The target is a TetR-like C-terminal domain-containing protein from Pseudomonas.

Target sequence: MPSTKVTEVGGDRRVLLDVSAWLFSATERHAALTTSFFSGPGQSVILAHLENILIIQVREHYRKQGLYQVEHKRGEAAVRCFVGALIGLWLWWVRHDYPNSAQEMTETFDSLMNNGTWPPANNARQ

Starting minibinder sequence: SEMRREIEALKKRLREMLKEVDELKLVDPKDLEDAKKMIRAHLDALDELEDGGESRGDLNEIKIFINAVTTIFNRLKEKSERRARGEDDDD

The predicted pose of the binder on its target:
């Protein structure tokens, strides 16, 4: 596992920003490779590989942060919702030929998750 | 270097896949063409990595894609083999 370059605002609870930032920036760095899977029958394969990688990483980060312990079933649902939302936004971005920078996509996703992410929110807001 | 050896090993795997794809029978020509383009894109990506200053992080990222390429290749090969078994073994 690479050491993270986490922007350490709020501590380890920002590790999910690392996953999304990595995904968008890696895709931007390797746009031709990513696109090659979407011109033919390889789309379902790359999506399955990506989902598996993301689920493993997000689940591990939730577990390390204690966010996975509310209930195991609810924690698993939160992981899968997070990954599903990330892949959904990512797929739109790829299919529309990268209309935004990786940084813009990361910021957009982070904003959307903070305003609607449930239940692993570390928000004490009422 | 160690990283150049890894890159060359990956290139060798991709070149072998490309040769095998080119030899597959009873597979949709579009699927073959798409697979060849995909494999060549990954060979090009490895060439660019070597030219641009080898980054371990970039190599690890490209390996993720190559794992998916391998899965796609294996599916095409399986399809070809199933058709060969089910249709024309003798005559």
């Amino acid at each position: 596992m690479p050491s993270t370059k986490v922007t350490e605002v709020g501590g380890d609870r920002r590790v999910l920003l690392d996953v999304s930032a990595w995904l968008f920036s890696a895709t931007e760095r390797h746009a031709a490779l990513t696109t090659s899977f979407f011109s033919g029958p390889g789309q379902s394969v790359i999506l399955a590989h990506l989902e598996n990688i993301l689920i493993i990483q997000v689940r591990e980060h939730y577990r390390k942060q204690g966010l996975y312990q509310v209930e195991h079933k609810r924690g698993e649902a939160a992981v899968r919702c997070f990954v599903g939302a990330l892949i959904g936004l990512w797929l739109w971005w790829v299919r529309h030929d990268y209309p935004n920078s990786a940084q813009e996509m990361t910021e957009t996703f982070d904003s959307l998750m903070n305003n609607g992410t449930w239940p692993p929110a570390n928000n004490a807001r009422q | 270097s160690e990283m150049r050896r890894e890159i060359e090993a990956l290139k060798k795997r991709l070149r072998e896949m490309l040769k095998e794809v080119d030899e597959l029978k009873l597979v949709d020509p579009k699927d073959l063409e798409d697979a060849k383009k995909m494999i060549r894109a990954h060979l090009d990506a490895l060439d660019e990595l070597e030219d641009g200053g080898e980054s371990r992080g970039d190599l690890n990222e490209i390996k993720i894609f190559i794992n998916a390429v391998t899965t796609i290749f294996n599916r095409l090969k399986e399809k070809s083999e199933r058709r060969a078994r089910g249709e024309d073994d003798d005559d």

Every structure and every effect on binding described here was predicted by computation, and none was measured.

The first mutant carried E61F, in helix 3 of the binder, and as a result predicted affinity toward the target was gained. The glutamate had made hydrogen bonds to target W22 and H30 and a salt bridge with R29, while lying against W22, A26 and H30. Phenylalanine gave up the polar links, kept the packing and extended it to target T27. Elsewhere, the backbone of binder G57 formed a hydrogen bond to target W22, and binder I64 reached target H49 and L50, although binder I72 and R75 drew away from target G42 and V45, respectively. This patch seems to reward a broad aromatic face more than a carboxylate, which is costly to strip of water. The mutant became the incumbent, the best design so far and the basis for further edits.

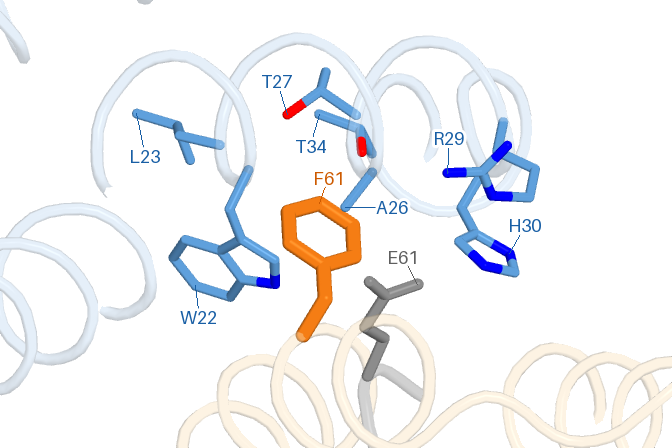
E61F, with the old side chain in gray, the new one in orange and target residues, including W22, A26, T27, R29 and H30, in blue. Each close-up shows one of several predicted models, with close polar atoms joined by dashes; a bond that most other predictions lack is treated as absent in the text.

Introduced into this binder, F65H was an improvement for predicted binding. One turn further along helix 3, the phenylalanine had rested among target L33, T34, F37 and I46. Histidine held on to all of these neighbors and added a hydrogen bond to T34, while binder D58 gained one to target H30. The likely explanation is that a mostly hydrophobic site containing a threonine suits a ring that can both pack and offer a polar atom. The edit was carried forward with E61F.

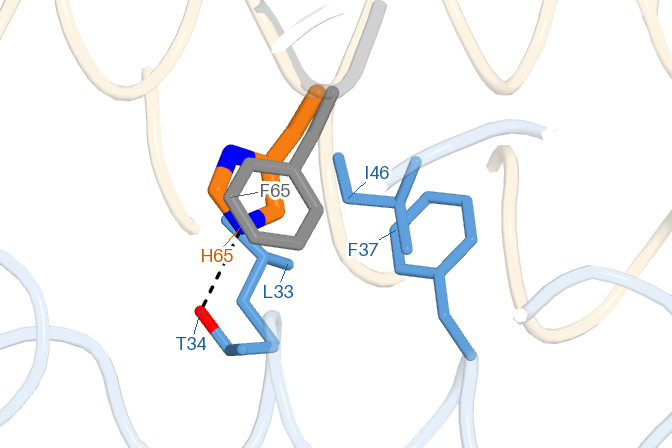
F65H among target residues L33, T34, F37 and I46.

Relative to the incumbent, the I72V mutant was predicted to bind worse. Isoleucine at this helix 3 position touched target F37 and V45, whereas valine, shorter by one carbon, reached only V45. Both side chains are branched and nonpolar, so the cost probably came from giving up hydrophobic contact with nothing to replace it. The incumbent kept I72.

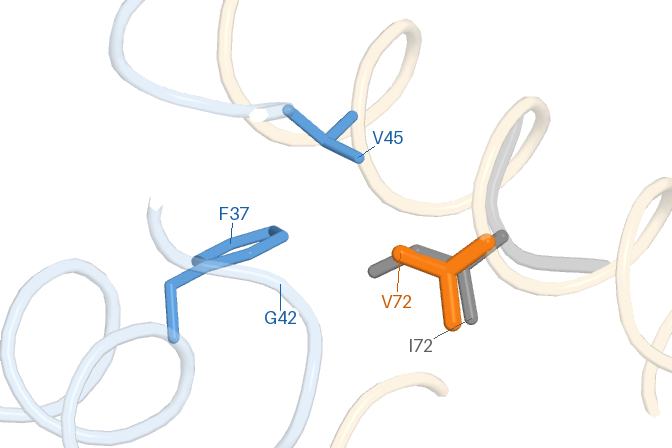
I72V beside target residues F37, G42 and V45.

With H42N, in helix 2, the binder gained computed affinity. The histidine had leaned on target L33 and F37, and the smaller asparagine retained only L33. Around it, binder A41 came against target L33, binder D58 against target H30 and binder F61 against target L23, while binder H65 lost its packing with target T34 but kept the hydrogen bond. The contacts of residue 42 itself do not explain the gain, although a smaller side chain may have let the neighboring surfaces settle together. H42N joined E61F and F65H in the incumbent.

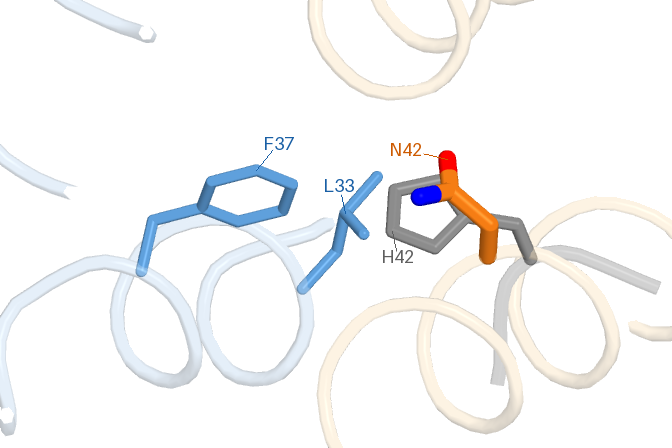
H42N with target residues L33 and F37.

The edit K37M, also in helix 2, was a neutral change for modelled binding. Lysine and methionine both lay against target S36, and in the mutant binder M38 touched that serine as well. Methionine resembles the long hydrocarbon stem of lysine without its charged tip, which suggests that the charge mattered little here. The edit was not retained.

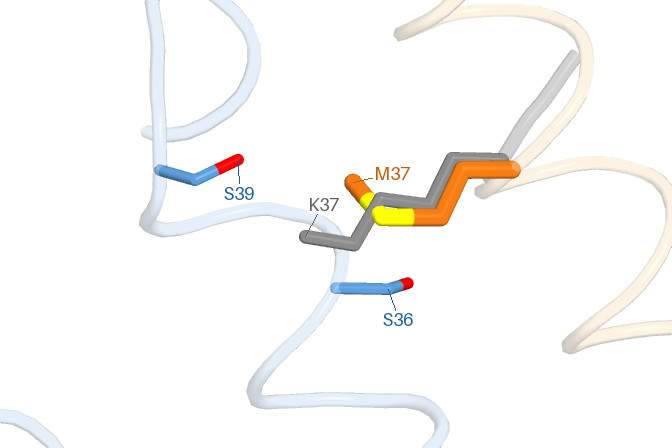
K37M near target residues S36 and S39.

Compared with the incumbent, the I72L mutant was expected to bind about the same. Leucine left the isoleucine's partners, target F37 and V45, and met target P41 instead. Contact between this helix 3 position and F37 was therefore dispensable in the model. Taken together with the valine result, this suggests that the position needs a nonpolar side chain of sufficient size, with some freedom in where it lands. Isoleucine stayed.

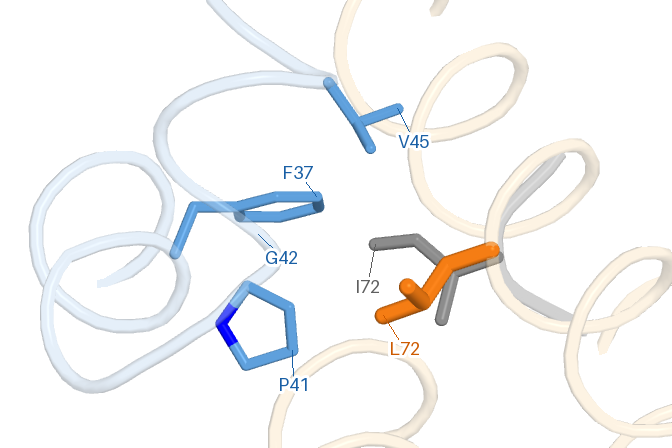
I72L with target residues F37, P41, G42 and V45.

As a result of M38Q, predicted affinity was neither gained nor lost. The methionine, in helix 2, had rested on target F37. Glutamine preserved that contact, added packing against target S36 and made a hydrogen bond to its backbone. Meanwhile binder D58 and F61 stopped packing against target H30 and L23, respectively. The new bond may have been offset by those losses or by the cost of taking an amide out of water, and the incumbent stood.

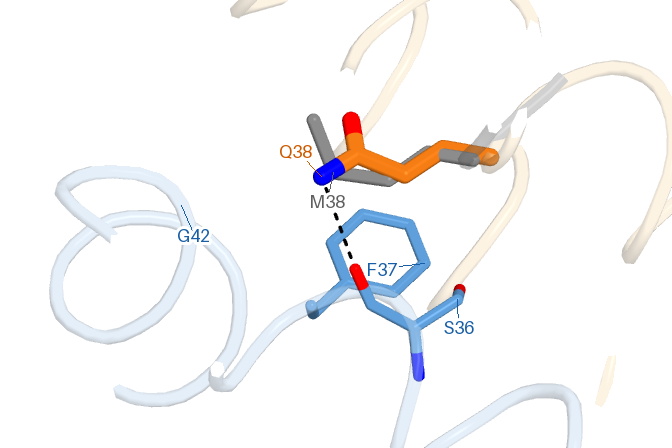
M38Q alongside target residues S36, F37 and G42.

Placed in helix 3, R75L made no appreciable difference to computed binding. The arginine only grazed target V45 in the incumbent, and leucine found no lasting partner on the target. A hydrophobic side chain generally helps only when it has a surface to cover, and this position apparently lay too far out. The edit was set aside.

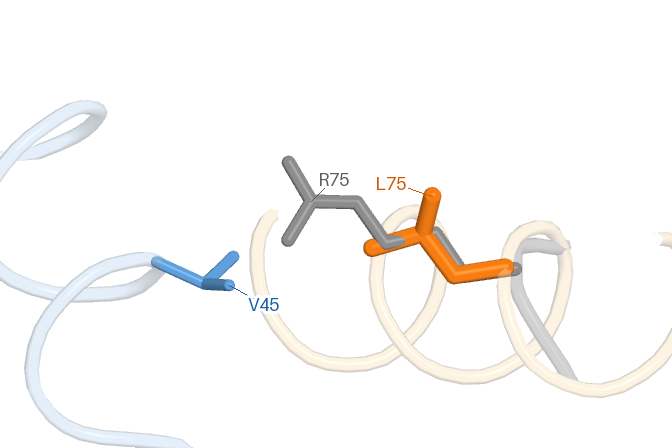
R75L and target residue V45.

The F61Y mutant was predicted to bind about as well as the incumbent. Tyrosine occupied the same site as the helix 3 phenylalanine, against target W22, L23, A26, T27 and H30, and added hydrogen bonds to T27 and T34. Binder D58, however, lost its hydrogen bond to target H30. The ring common to both residues seems to supply the advantage over glutamate, with the hydroxyl's bonds roughly repaying what they displaced. F61 remained in place.

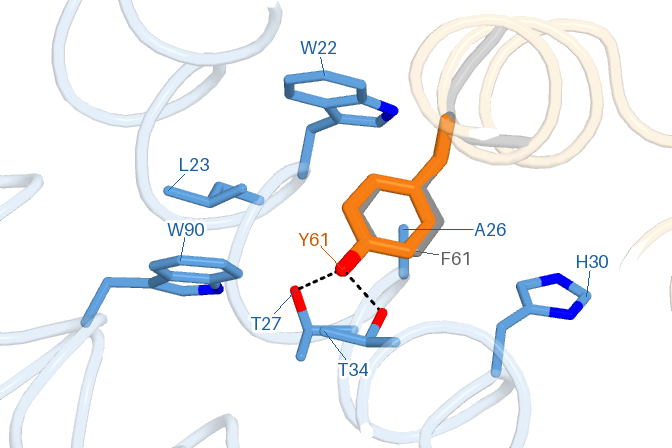
F61Y among target residues including W22, L23, A26, T27, H30 and T34.

The edit A45S left modelled affinity essentially where it was. Alanine at this helix 2 position touched target L33, and serine did likewise while also contacting target H30 and forming a hydrogen bond with it. A hydroxyl that trades a bond to water for one to protein often gains little, which may be what happened here. The incumbent was unchanged.

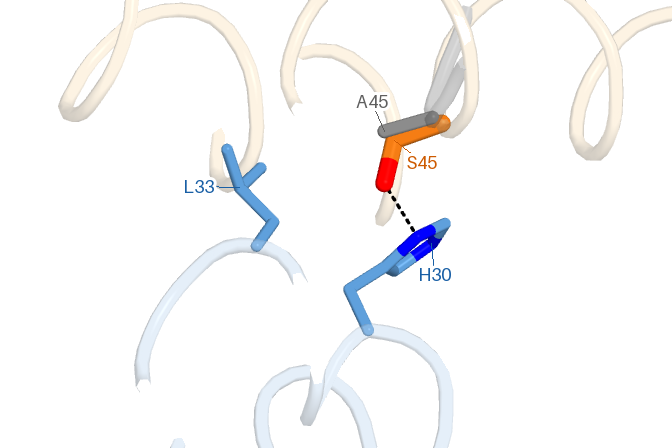
A45S next to target residues H30 and L33.

Introduced into helix 3, D58N was neutral for predicted binding. The aspartate had formed a salt bridge with target R29 and a hydrogen bond to H30, and the uncharged asparagine kept only the packing against H30. Target R29 found other partners, forming a salt bridge with binder E48 and hydrogen bonds with the backbone of binder G52 and G53, while binder F61 slipped off target L23. The flexible arginine could apparently be satisfied in more than one way, which would explain why the charge was expendable. The edit was not adopted.

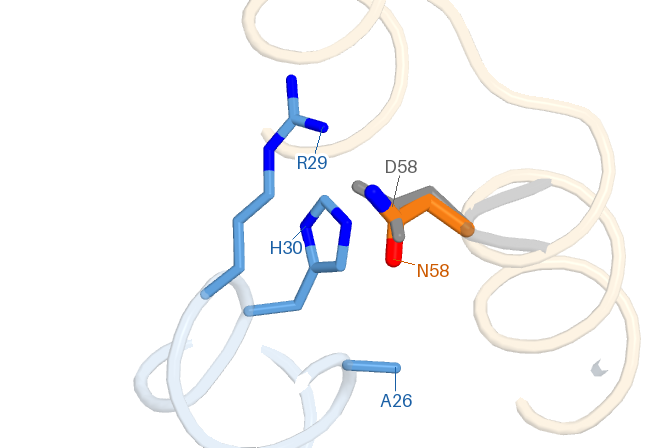
D58N with target residues A26, R29 and H30.

Relative to the incumbent, the A41S mutant was computed to bind much the same. Both alanine and serine sat against target L33 from helix 2, and the added hydroxyl found no bonding partner on the target. Either small side chain seems adequate for this contact, and alanine was kept.

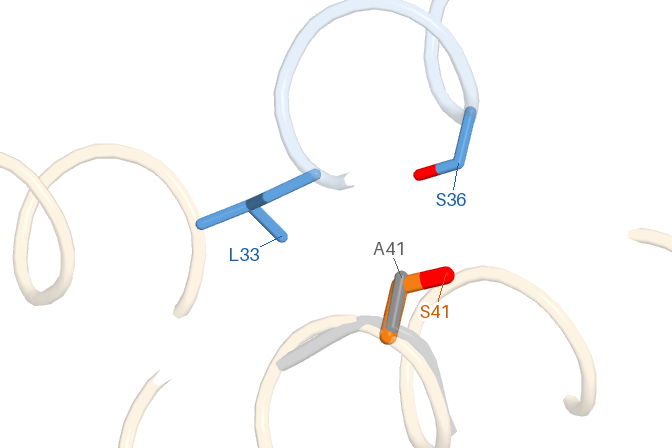
A41S beside target residues L33 and S36.

Following E48W, expected affinity neither rose nor fell appreciably. The helix 2 glutamate had only skimmed target R29 and H30. Tryptophan settled against H30, but binder D58 ceased to pack there and binder A45 parted from target L33. The large ring appears to have exchanged existing contact for its own without a net benefit, and it was not carried forward.

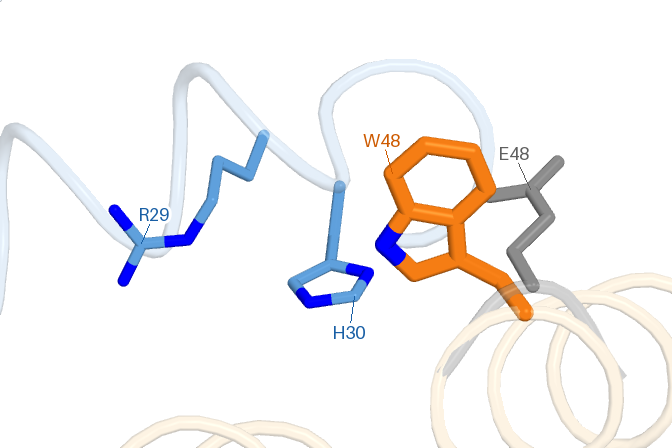
E48W near target residues R29 and H30.

In this binder, N67D was a neutral change for modelled binding. The helix 3 asparagine had made only glancing contact with target H49, whereas aspartate packed against it. No salt bridge or hydrogen bond accompanied the contact, so the added charge probably had little to contribute. The incumbent retained N67.

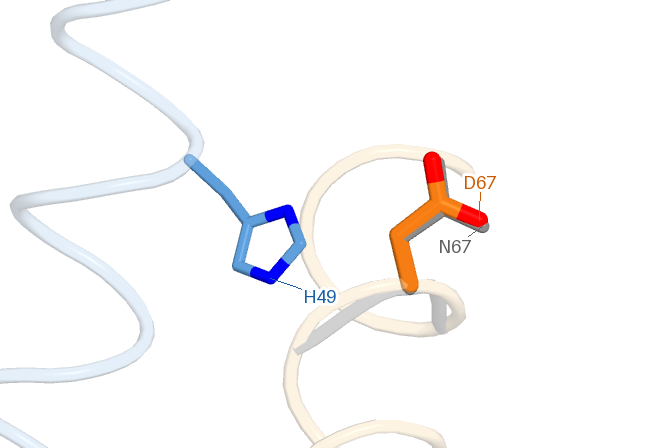
N67D and target residue H49.

Set against the incumbent, the H65R mutant was predicted to bind far worse. Arginine preserved the histidine's hydrogen bond to target T34 and its packing with L33 and F37, but lost I46. The damage spread along helix 3: binder D58 lost its hydrogen bond to target H30, and binder F61 and I62 lost contact with target L23 and L33, respectively. A bond to T34 was thus not sufficient. This largely nonpolar site had accommodated phenylalanine and preferred histidine, and it probably could not house a long, charged side chain without a desolvation penalty and some disturbance to the neighbors. The edit was discarded.

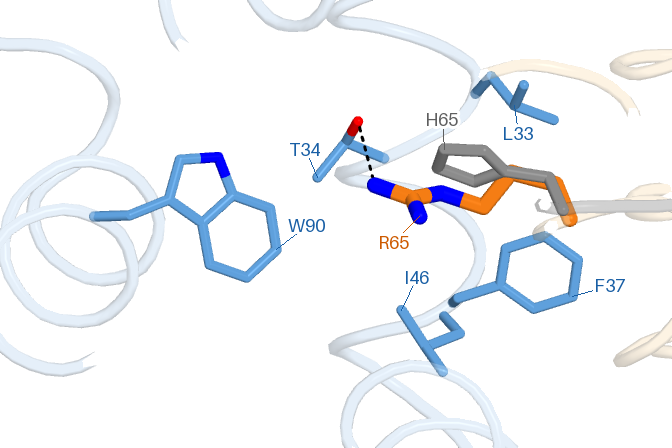
H65R among target residues L33, T34, F37, I46 and W90.

With A45D, computed affinity was neither gained nor lost. Like serine at this helix 2 position, aspartate kept the alanine's contact with target L33 and added both packing and a hydrogen bond to H30. Binder D58 lost its own hydrogen bond to that histidine, and binder F61 no longer touched target L23. One carboxylate may simply have replaced another as the histidine's partner. The incumbent kept A45.

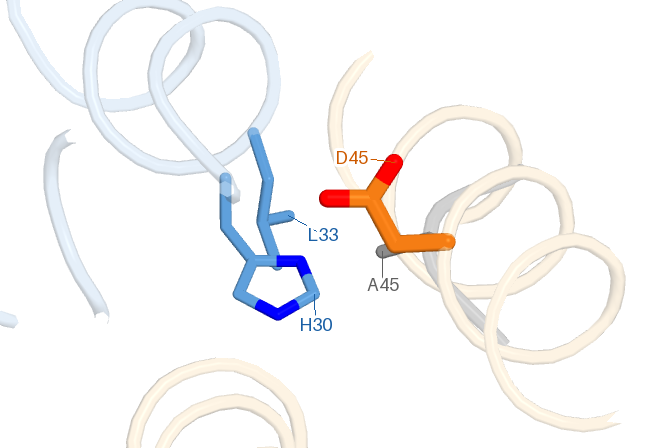
A45D next to target residues H30 and L33.

The best design overall combined E61F, F65H and H42N. It was predicted to bind far better than the starting design, and its interface was modelled with confidence.

Final sequence: SEMRREIEALKKRLREMLKEVDELKLVDPKDLEDAKKMIRANLDALDELEDGGESRGDLNFIKIHINAVTTIFNRLKEKSERRARGEDDDD

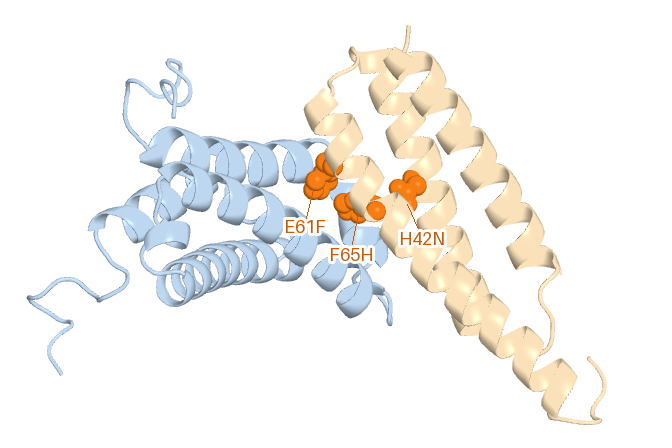
The whole final complex, with the target in pale blue, the binder in pale orange and the side chains changed by H42N, E61F and F65H as orange spheres.

The predictions favor a binder whose helix 3 carries most of the interface through closely fitted, largely nonpolar side chains. Position 61 is best served by an aromatic ring, either phenylalanine or tyrosine, against target W22, L23, A26, T27 and H30. Position 65 favors histidine, a compact ring that fits among target L33, F37 and I46 while bonding to T34. Position 72 calls for a hydrophobic residue the size of isoleucine or leucine. Binder I62, I64, A68, V69 and T71 complete this face, though they were never varied. On helix 2, which covers target L33, S36 and F37, asparagine is preferred to histidine at position 42.

The changes to avoid, according to the same predictions, are a long, charged side chain such as arginine at binder position 65 and a shortening to valine at 72. Binder positions 37, 38, 41, 45, 48, 58, 67 and 75 tolerated the substitutions tried without benefiting from them. New hydrogen bonds to target S36 or H30 from helix 2 brought no predicted gain, so in these models a polar group was most useful where it came with a shape that fitted the hydrophobic center of the site.